# Reshaping a minibinder against a bacterial nucleotidyltransferase domain

Our target is a bacterial polymerase beta nucleotidyltransferase domain-containing protein: MSKIYTVPELQSVLSPIFRANGVRKATLFGSYAKGVATASSDVDLLVDSGLRGLAFFGLLEQVTEALDTPVDLIDVSQVETGSEIAREIQKSGVALFEQ

And here is our starting minibinder, 94 residues long: SREERRYRRILKQIMAYAMSGKYPMSAEELRDILLFLKKRVEGIPSEELREVVEELYDIADYYARKFANSPMSDEEMEEFKEQLKRKYDEKMGR

Modelled complex:
Amino acid sequence: MSKIYTVPELQSVLSPIFRANGVRKATLFGSYAKGVATASSDVDLLVDSGLRGLAFFGLLEQVTEALDTPVDLIDVSQVETGSEIAREIQKSGVALFEQ
Amino acid sequence: SREERRYRRILKQIMAYAMSGKYPMSAEELRDILLFLKKRVEGIPSEELREVVEELYDIADYYARKFANSPMSDEEMEEFKEQLKRKYDEKMGR
């Protein structure tokens, strides 16, 4: 049974984790950003983290543990120009965190 | 369990990275990530999850050792990705 987070709740839970890991910016996308999330929706996050490999998956593990809802975490380095994800983020992304 | 679902999702994201041609991940990097994950799942009561992580680790370790002194060709990289995908799909079933 998953809850539906509000943007302020996501900010409160995730900001300490982003700060501890040196994340520069985080943007919410997908159904949460569009305001149509359901109990089964993933929290879709784009981060500018500067992290690679194990350090990035450590961030993923921390974020996944902090939320009762599934998380999809993508770094800006993974987003192709012109991709559907890139266009969606451009169109409807919601800023959650900035250093 | 909640822990099992969490690591199944993490594994899914690791596999998405491994399949991406735009985020270069060496067999050594993937082996290190899978070793980390293997240790995380040791205490989770899911034989399926432990088995798939161990088998994916074995594939990554094989390629990391085989190509330790020379880079994989494009064809060898695609074969590596195909073996990973085949094993993941076989065990996770989707």

Let's look at the site. The target offers a helical, hydrophobic patch of Leu54, Phe56, Phe57 and Leu60, beside a strand running from Val71 to Leu73. Around these lie Arg52 and several acidic residues, including Asp42, Glu61 and Glu80. The binder meets this surface with its first two helices and the loop between them.

Every structure and effect we discuss is a computed prediction, and real binding may differ. Each round makes substitutions in the running best, initially our starting binder, and is judged against it.

## Round 1: isoleucine 14 to histidine, lysine 22 to arginine, aspartate 32 to leucine

Together, these substitutions are predicted to impair binding severely. Ile14 had rested against target Phe57, Lys22 had paired with target Glu80, and Asp32 had grazed target Leu54. The variant cannot be placed reliably. A polar histidine may suit the hydrophobic patch poorly, but we cannot separate the three changes.

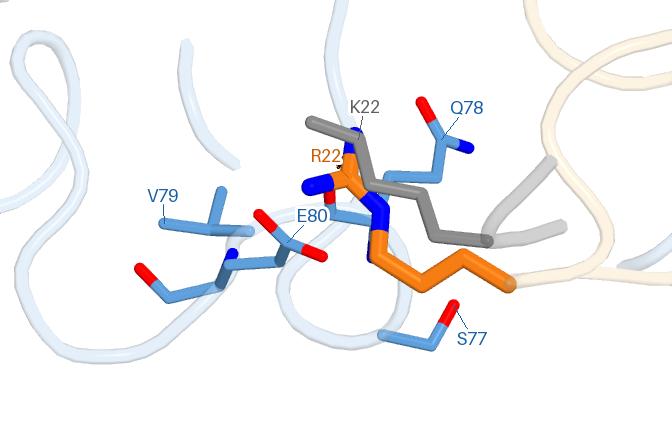
Lysine 22 to arginine near target Ser77 through Glu80, with the old side chain gray, the new one orange and target residues blue. Each close-up shows one of several predicted models, with close polar atoms joined by dashes; the text follows the consensus of the predictions, so the two can differ.

## Round 2: arginine 40 to methionine

With arginine 40 to methionine, the predicted effect is negative. Arg40, on the second helix, forms a salt bridge with target Glu61, whereas methionine hardly reaches it. Losing the charge pair is the likely cost, so arginine stays.

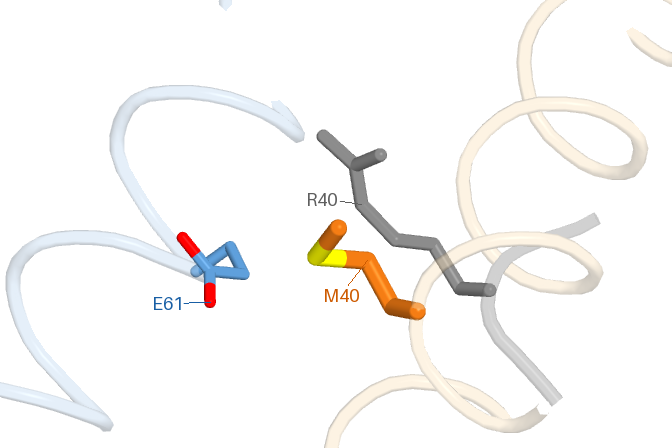
Arginine 40 to methionine beside target Glu61.

## Round 3: arginine 9 to lysine, isoleucine 10 to leucine, tyrosine 23 to isoleucine

Predicted binding is essentially unchanged. Lys9 keeps the salt bridge to target Asp42 and adds one to Asp72. Leu10 stays on target Leu60 while trading Glu61 for Phe57, and Ile23 touches target Ser77 as well as Gln78. Binder Tyr7 loses its hydrogen bond to target Glu61. Gains and losses may cancel, and nothing is carried forward.

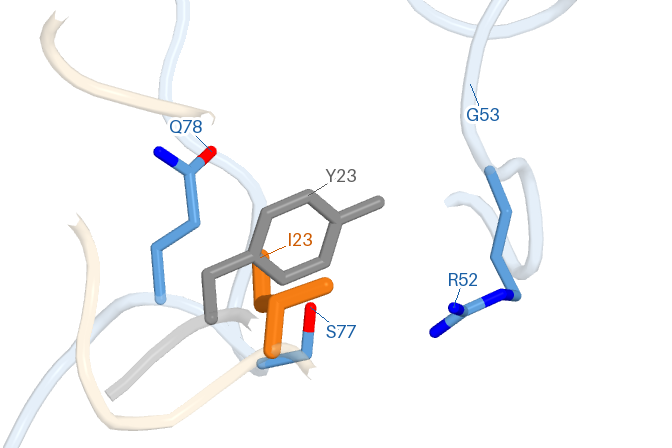
Tyrosine 23 to isoleucine among target Arg52, Gly53, Ser77 and Gln78.

## Round 4: isoleucine 33 to tryptophan

Changing isoleucine 33 to tryptophan has a large negative predicted effect. From the second helix, Ile33 lies against target Gly53, Leu54 and Phe57. Tryptophan keeps those partners, reaches Phe56 and hydrogen-bonds to the Gly53 backbone. However, binder Gln13 loses its bond to the backbone of target Val71. Perhaps the bulky ring disturbs how the neighboring helix sits.

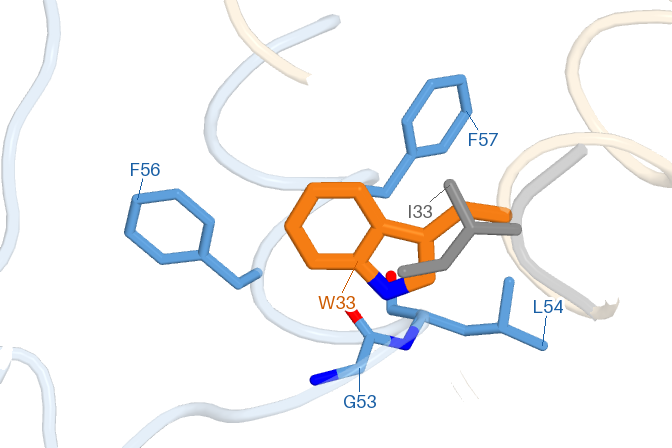
Isoleucine 33 to tryptophan against target Gly53, Leu54, Phe56 and Phe57.

## Round 5: tyrosine 17 to phenylalanine, arginine 40 to asparagine

This pair is predicted to impair binding greatly, and no dependable complex emerges. Tyr17, which had touched target Phe56, Phe57 and Gln78, loses its hydroxyl, while position 40 loses the charge that paired with target Glu61. Round 2 suggests the charge matters; the hydroxyl's share is unknown.

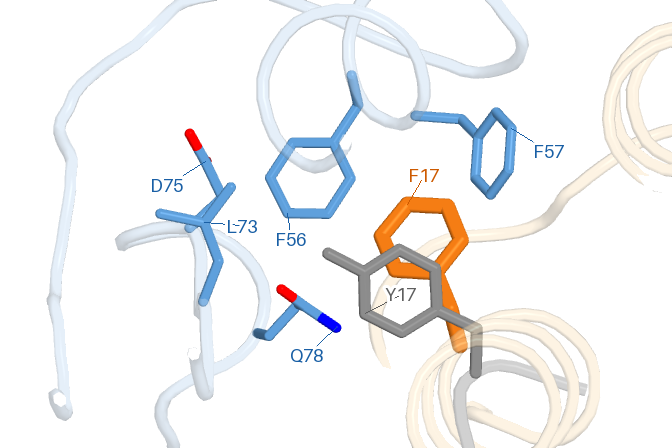
Tyrosine 17 to phenylalanine near target Phe56, Phe57 and Gln78.

## Round 6: lysine 22 to asparagine

For lysine 22 to asparagine, the predicted effect is neutral. This loop residue still touches target Glu80 but gives up the salt bridge, suggesting that this charge pair contributes little. The starting design remains the running best.

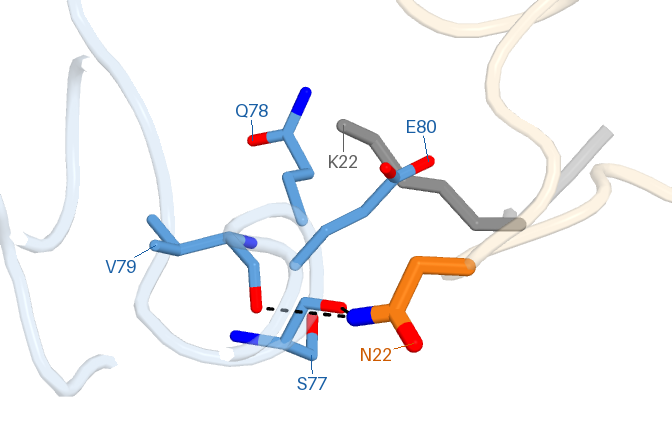
Lysine 22 to asparagine beside target Ser77 through Glu80.

## Round 7: tyrosine 23 to asparagine

Changing tyrosine 23 to asparagine is predicted to improve binding greatly. Where the loop's tyrosine leaned on target Gln78, asparagine hydrogen-bonds to the backbone of target Ser77. Packing also appears elsewhere: binder Ile14, Asp32 and Leu37 meet target Leu60, Leu54 and Phe57, respectively.

A compact amide may anchor the loop while letting both helices settle onto the hydrophobic patch. We carry Asn23 forward.

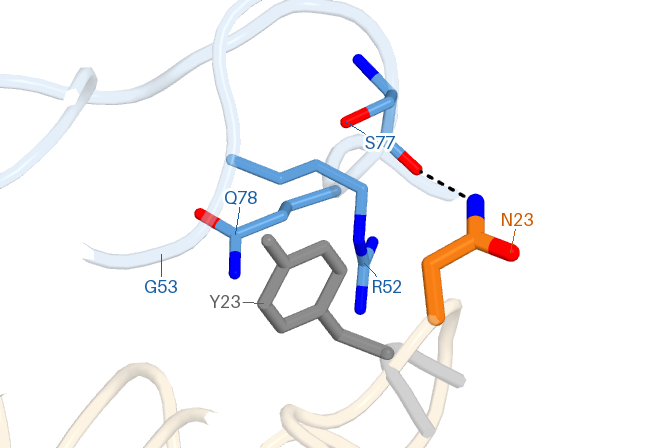
Tyrosine 23 to asparagine among target Arg52, Gly53, Ser77 and Gln78.

## Round 8: glutamate 29 to aspartate, phenylalanine 36 to aspartate

Here the predicted effect is negative, and the binder sits differently. Glu29 had formed a salt bridge with target Arg52, but the shorter aspartate finds no lasting partner. Asp36 still meets target Leu54, putting a charge where an aromatic ring was. Either lost reach or mismatched chemistry could be responsible.

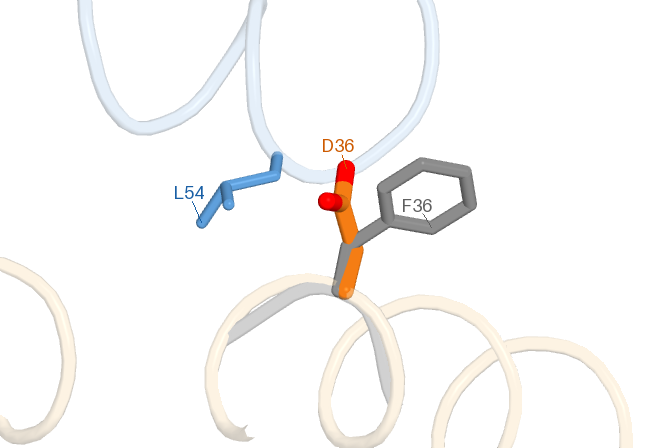
Phenylalanine 36 to aspartate beside target Leu54, with the old binder laid onto the new pose.

## Round 9: isoleucine 10 to valine, lysine 22 to leucine

The predicted effect is strongly negative. Ile10 spans target Phe57, Leu60, Glu61 and Thr64, and the smaller valine retains only Phe57. In the loop, Leu22 lacks lysine's hydrogen bond to the backbone of target Val79. Binder Ile14 also leaves target Leu60, so thinner packing along the first helix plausibly contributes.

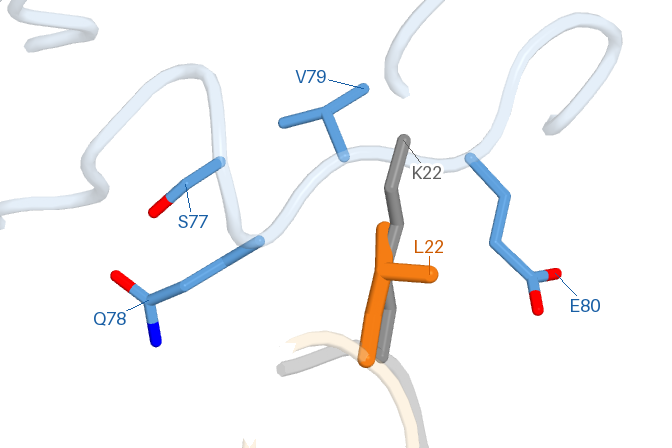
Lysine 22 to leucine near target Ser77 through Glu80.

## Round 10: isoleucine 10 to tyrosine, aspartate 32 to isoleucine

These two are predicted to impair binding sharply. Tyr10 keeps isoleucine's partners, but nearby Arg6 comes away from target Thr64 and Glu65, and Tyr7 loses its hydrogen bond to target Glu61. The larger ring may crowd that end of the helix. Ile32, meanwhile, only brushes target Leu54, where aspartate had packed.

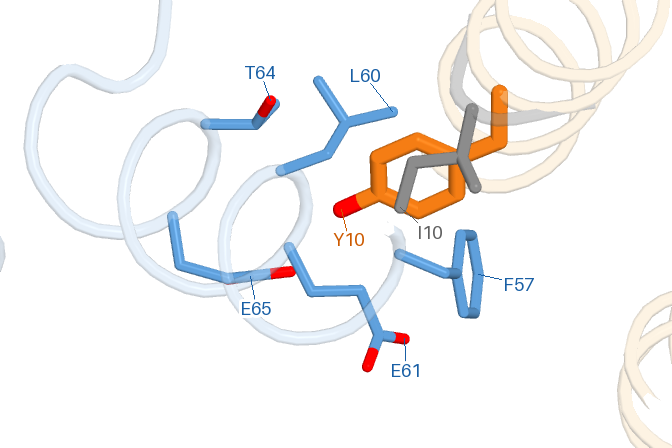
Isoleucine 10 to tyrosine among target Phe57, Leu60, Glu61 and Thr64.

## Round 11: isoleucine 14 to arginine, glycine 21 to leucine

We get a large negative predicted effect, with no trustworthy arrangement to inspect. Ile14 had rested on target Leu60, and Gly21 had scarcely met target Glu80. Burying arginine's charge is a plausible problem, although leucine might also constrain the loop.

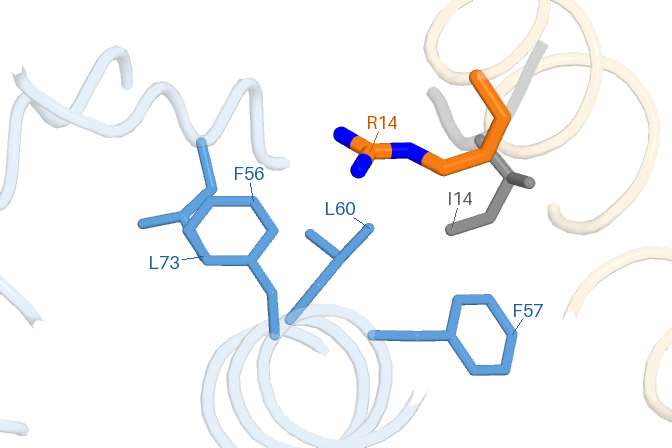
Isoleucine 14 to arginine near target Phe56, Phe57, Leu60 and Leu73.

## Round 12: aspartate 32 to valine, isoleucine 33 to asparagine, phenylalanine 36 to valine

This set is predicted to impair binding heavily, leaving the binder's placement uncertain. All three original residues touched target Leu54, and Ile33 also covered target Gly53 and Phe57. A polar amide on that surface is a reasonable suspect, though it is not tested alone.

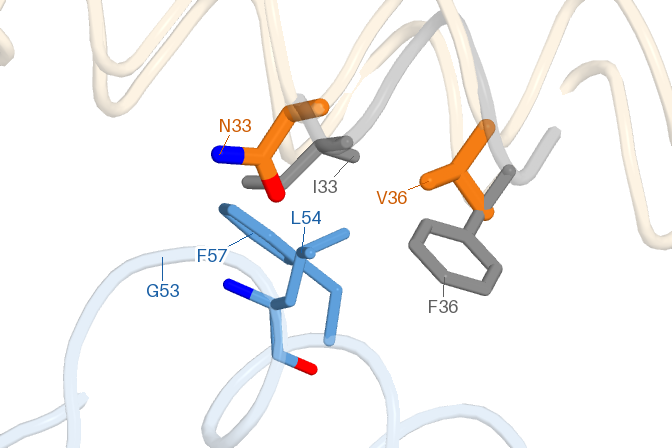
Isoleucine 33 to asparagine and phenylalanine 36 to valine beside target Gly53, Leu54 and Phe57.

## Round 13: tyrosine 7 to lysine, serine 26 to tryptophan, isoleucine 33 to histidine

The predicted effect is again strongly negative, and the new contacts cannot be read reliably. Tyr7 had hydrogen-bonded to target Glu61, while Ser26 had only skimmed target Arg52. Position 33 once more loses an aliphatic partner for target Leu54 and Phe57, which may explain part of the decline.

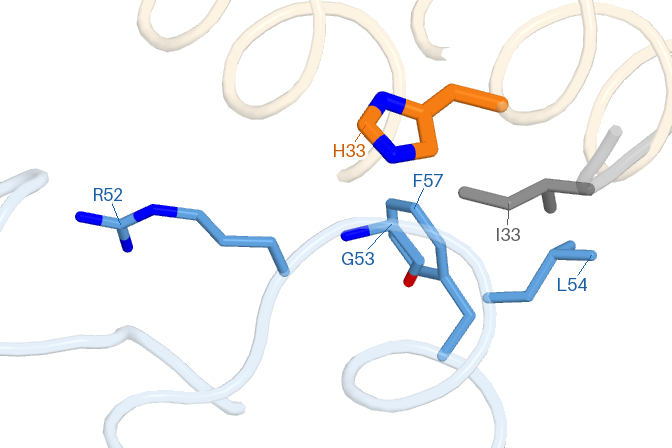
Isoleucine 33 to histidine near target Arg52, Gly53, Leu54 and Phe57.

## Round 14: glutamine 13 to asparagine, isoleucine 33 to valine

Shortening these two side chains is predicted to improve binding. In the running best, Gln13 hydrogen-bonds to the backbone of target Leu73; Asn13 reaches the backbones of both Val71 and Leu73. An amide can donate and accept hydrogen bonds, which suits an exposed strand edge.

Val33 stays hydrophobic and keeps target Gly53, Leu54 and Phe57, while binder Arg6 gains hydrogen bonds to target Glu61 and Thr64. We cannot divide the credit, and both substitutions go forward.

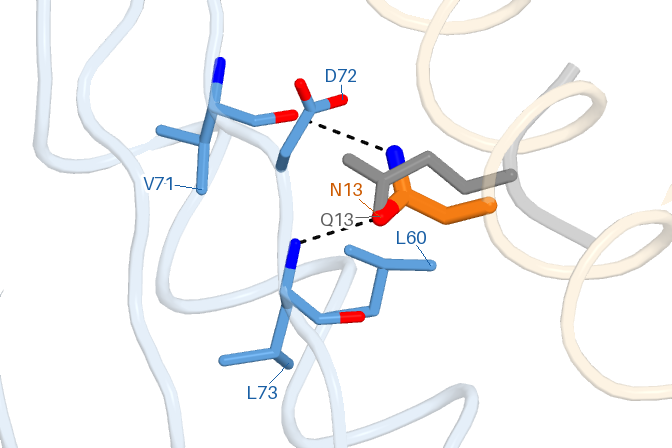
Glutamine 13 to asparagine beside target Leu60, Val71, Asp72 and Leu73.

## Round 15: arginine 2 to tryptophan, arginine 6 to valine, asparagine 13 to leucine

These first-helix substitutions are predicted to impair binding severely. Trp2 still touches target Asp68 but cannot form the salt bridge. Val6 keeps only its packing against target Thr64, giving up hydrogen bonds and a charge pair with Glu65. Leu13 has no side-chain group to bond with the target strand. New packing apparently fails to repay these polar losses.

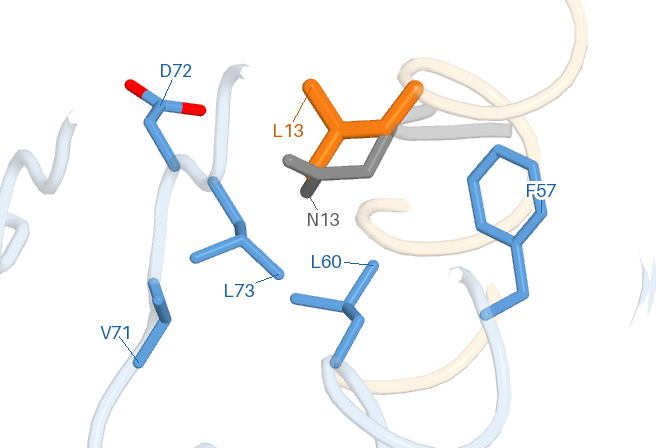
Asparagine 13 to leucine near target Leu60, Val71, Asp72 and Leu73.

## Round 16: tyrosine 17 to threonine, glycine 21 to lysine, phenylalanine 36 to valine

For this trio, the predicted effect is positive. Thr17 gives up tyrosine's hydrogen bond to the backbone of target Leu51, but stays against Phe56 and bonds to Gln78 through its own backbone. Lys21 forms a salt bridge with target Glu80, which glycine hardly reached. Val36 touches target Phe57 as well as Leu54.

Binder Arg6 loses its polar contacts, but the new charge pair and packing may outweigh that. All three substitutions join the running best, with their separate contributions unknown.

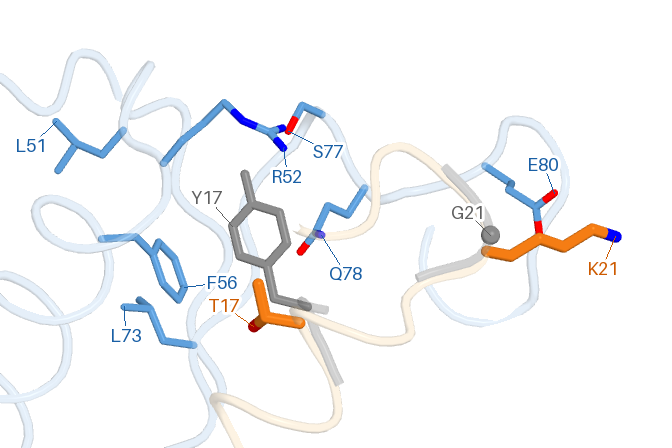
Tyrosine 17 to threonine and glycine 21 to lysine near target Leu51, Phe56, Gln78 and Glu80.

## Round 17: arginine 2 to asparagine, asparagine 23 to tyrosine, glutamate 29 to tryptophan

A large negative effect is predicted, and the binder shifts. Asn2 loses the salt bridge to target Asp68. Tyr23 leaves target Ser77 and Gln78 for Asp72, Ile74 and Ile85, while Trp29 leaves target Arg52 for Phe56 and Gln78. Removing several polar anchors together probably lets the binder slide.

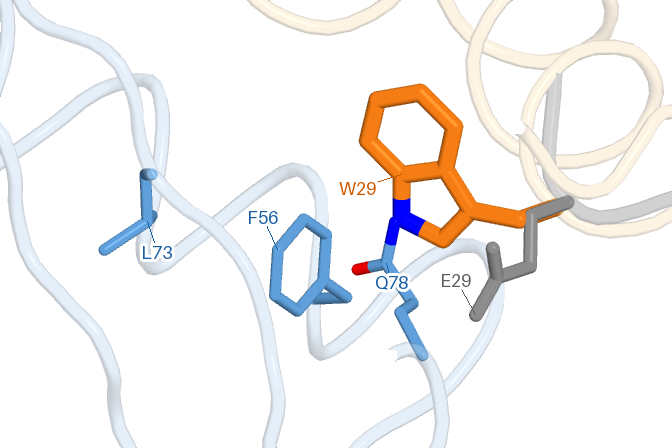
Glutamate 29 to tryptophan near target Phe56, Leu73 and Gln78, with the old binder laid onto the new pose.

## Round 18: methionine 25 to tyrosine, serine 26 to aspartate, aspartate 32 to leucine

This combination is predicted to impair binding greatly. Positions 25 and 26 had both grazed target Arg52; Asp26 still does, while Tyr25 settles on target Gly53. Leu32 retains target Leu54. Farther away, binder Arg9 loses its salt bridge to target Asp42, but Arg6 regains polar contacts. These mixed changes do not explain so large a decline.

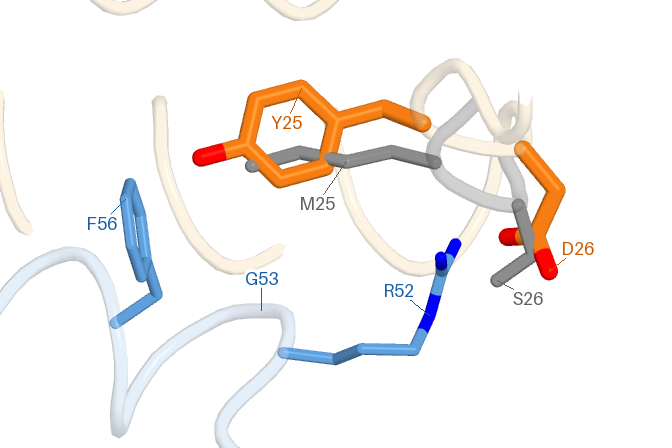
Methionine 25 to tyrosine and serine 26 to aspartate near target Arg52, Gly53 and Phe56.

## Round 19: arginine 9 to asparagine, isoleucine 14 to valine, asparagine 23 to glycine

Predicted binding stays about level. Asn9 trades salt bridges with target Asp42 and Asp72 for a hydrogen bond to the Val71 backbone. Val14 draws back from target Phe57 and Leu60. Gly23 loses the bonds to target Ser77 and Gln78, but its backbone finds Arg52. New hydrogen bonds from binder Arg2 and Arg6 may help compensate, and the running best stands.

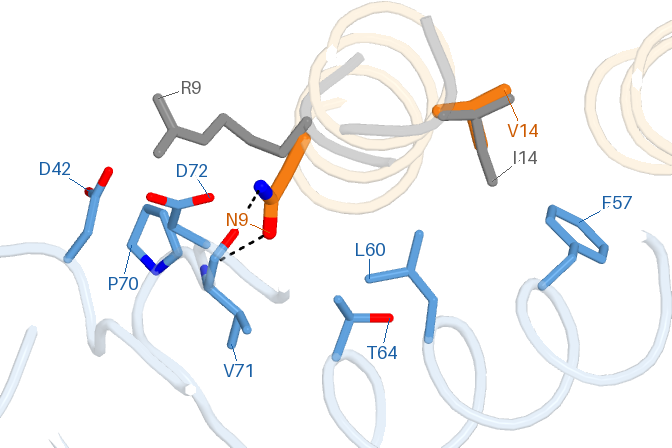
Arginine 9 to asparagine and isoleucine 14 to valine near target Asp42, Phe57, Leu60, Val71 and Asp72.

## What this target wants from a binder

The overall best comes from round 16 and is predicted to bind far better than the start. It carries Asn13, Thr17, Lys21, Asn23, Val33 and Val36: SREERRYRRILKNIMATAMSKKNPMSAEELRDVLLVLKKRVEGIPSEELREVVEELYDIADYYARKFANSPMSDEEMEEFKEQLKRKYDEKMGR

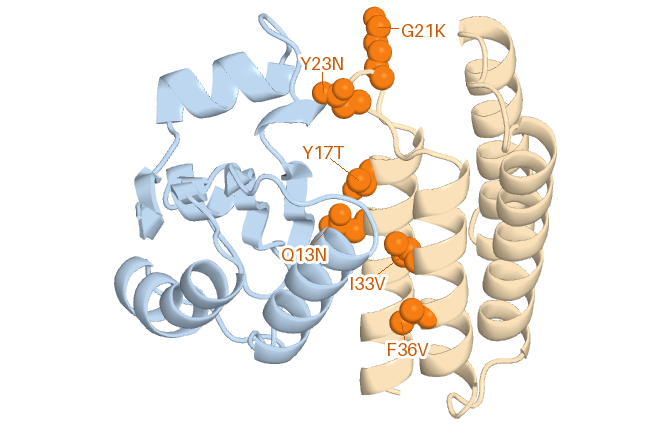
The whole final complex, with the target pale blue, the binder pale orange and side chains that differ from the start as orange spheres.

So what should we take away? The predictions favor moderately sized aliphatic side chains over target Leu54, Phe57 and Leu60, supplied here by binder Ile10, Ile14, Val33, Val36 and Leu37. Beside them, they favor short amides that meet the target's backbone: binder Asn13 at the strand and Asn23 at target Ser77. Asn23 is the only gain isolated by a single substitution, although glycine is tolerated there alongside other changes.

Around the rim, the predictions favor complementary charges: binder Arg2, Arg9, Lys21, Glu29 and Arg40 face target Asp68, Asp42, Glu80, Arg52 and Glu61, respectively. These are not equally necessary, since Arg9 can be replaced in combination without a clear predicted cost.

The clearest things to avoid are tryptophan at binder position 33 and losing the charge at 40. More tentatively, because the evidence comes from combined substitutions, avoid polar residues at 14 and 33, valine or tyrosine at 10, leucine at 13, and hydrophobic replacements for Asp32.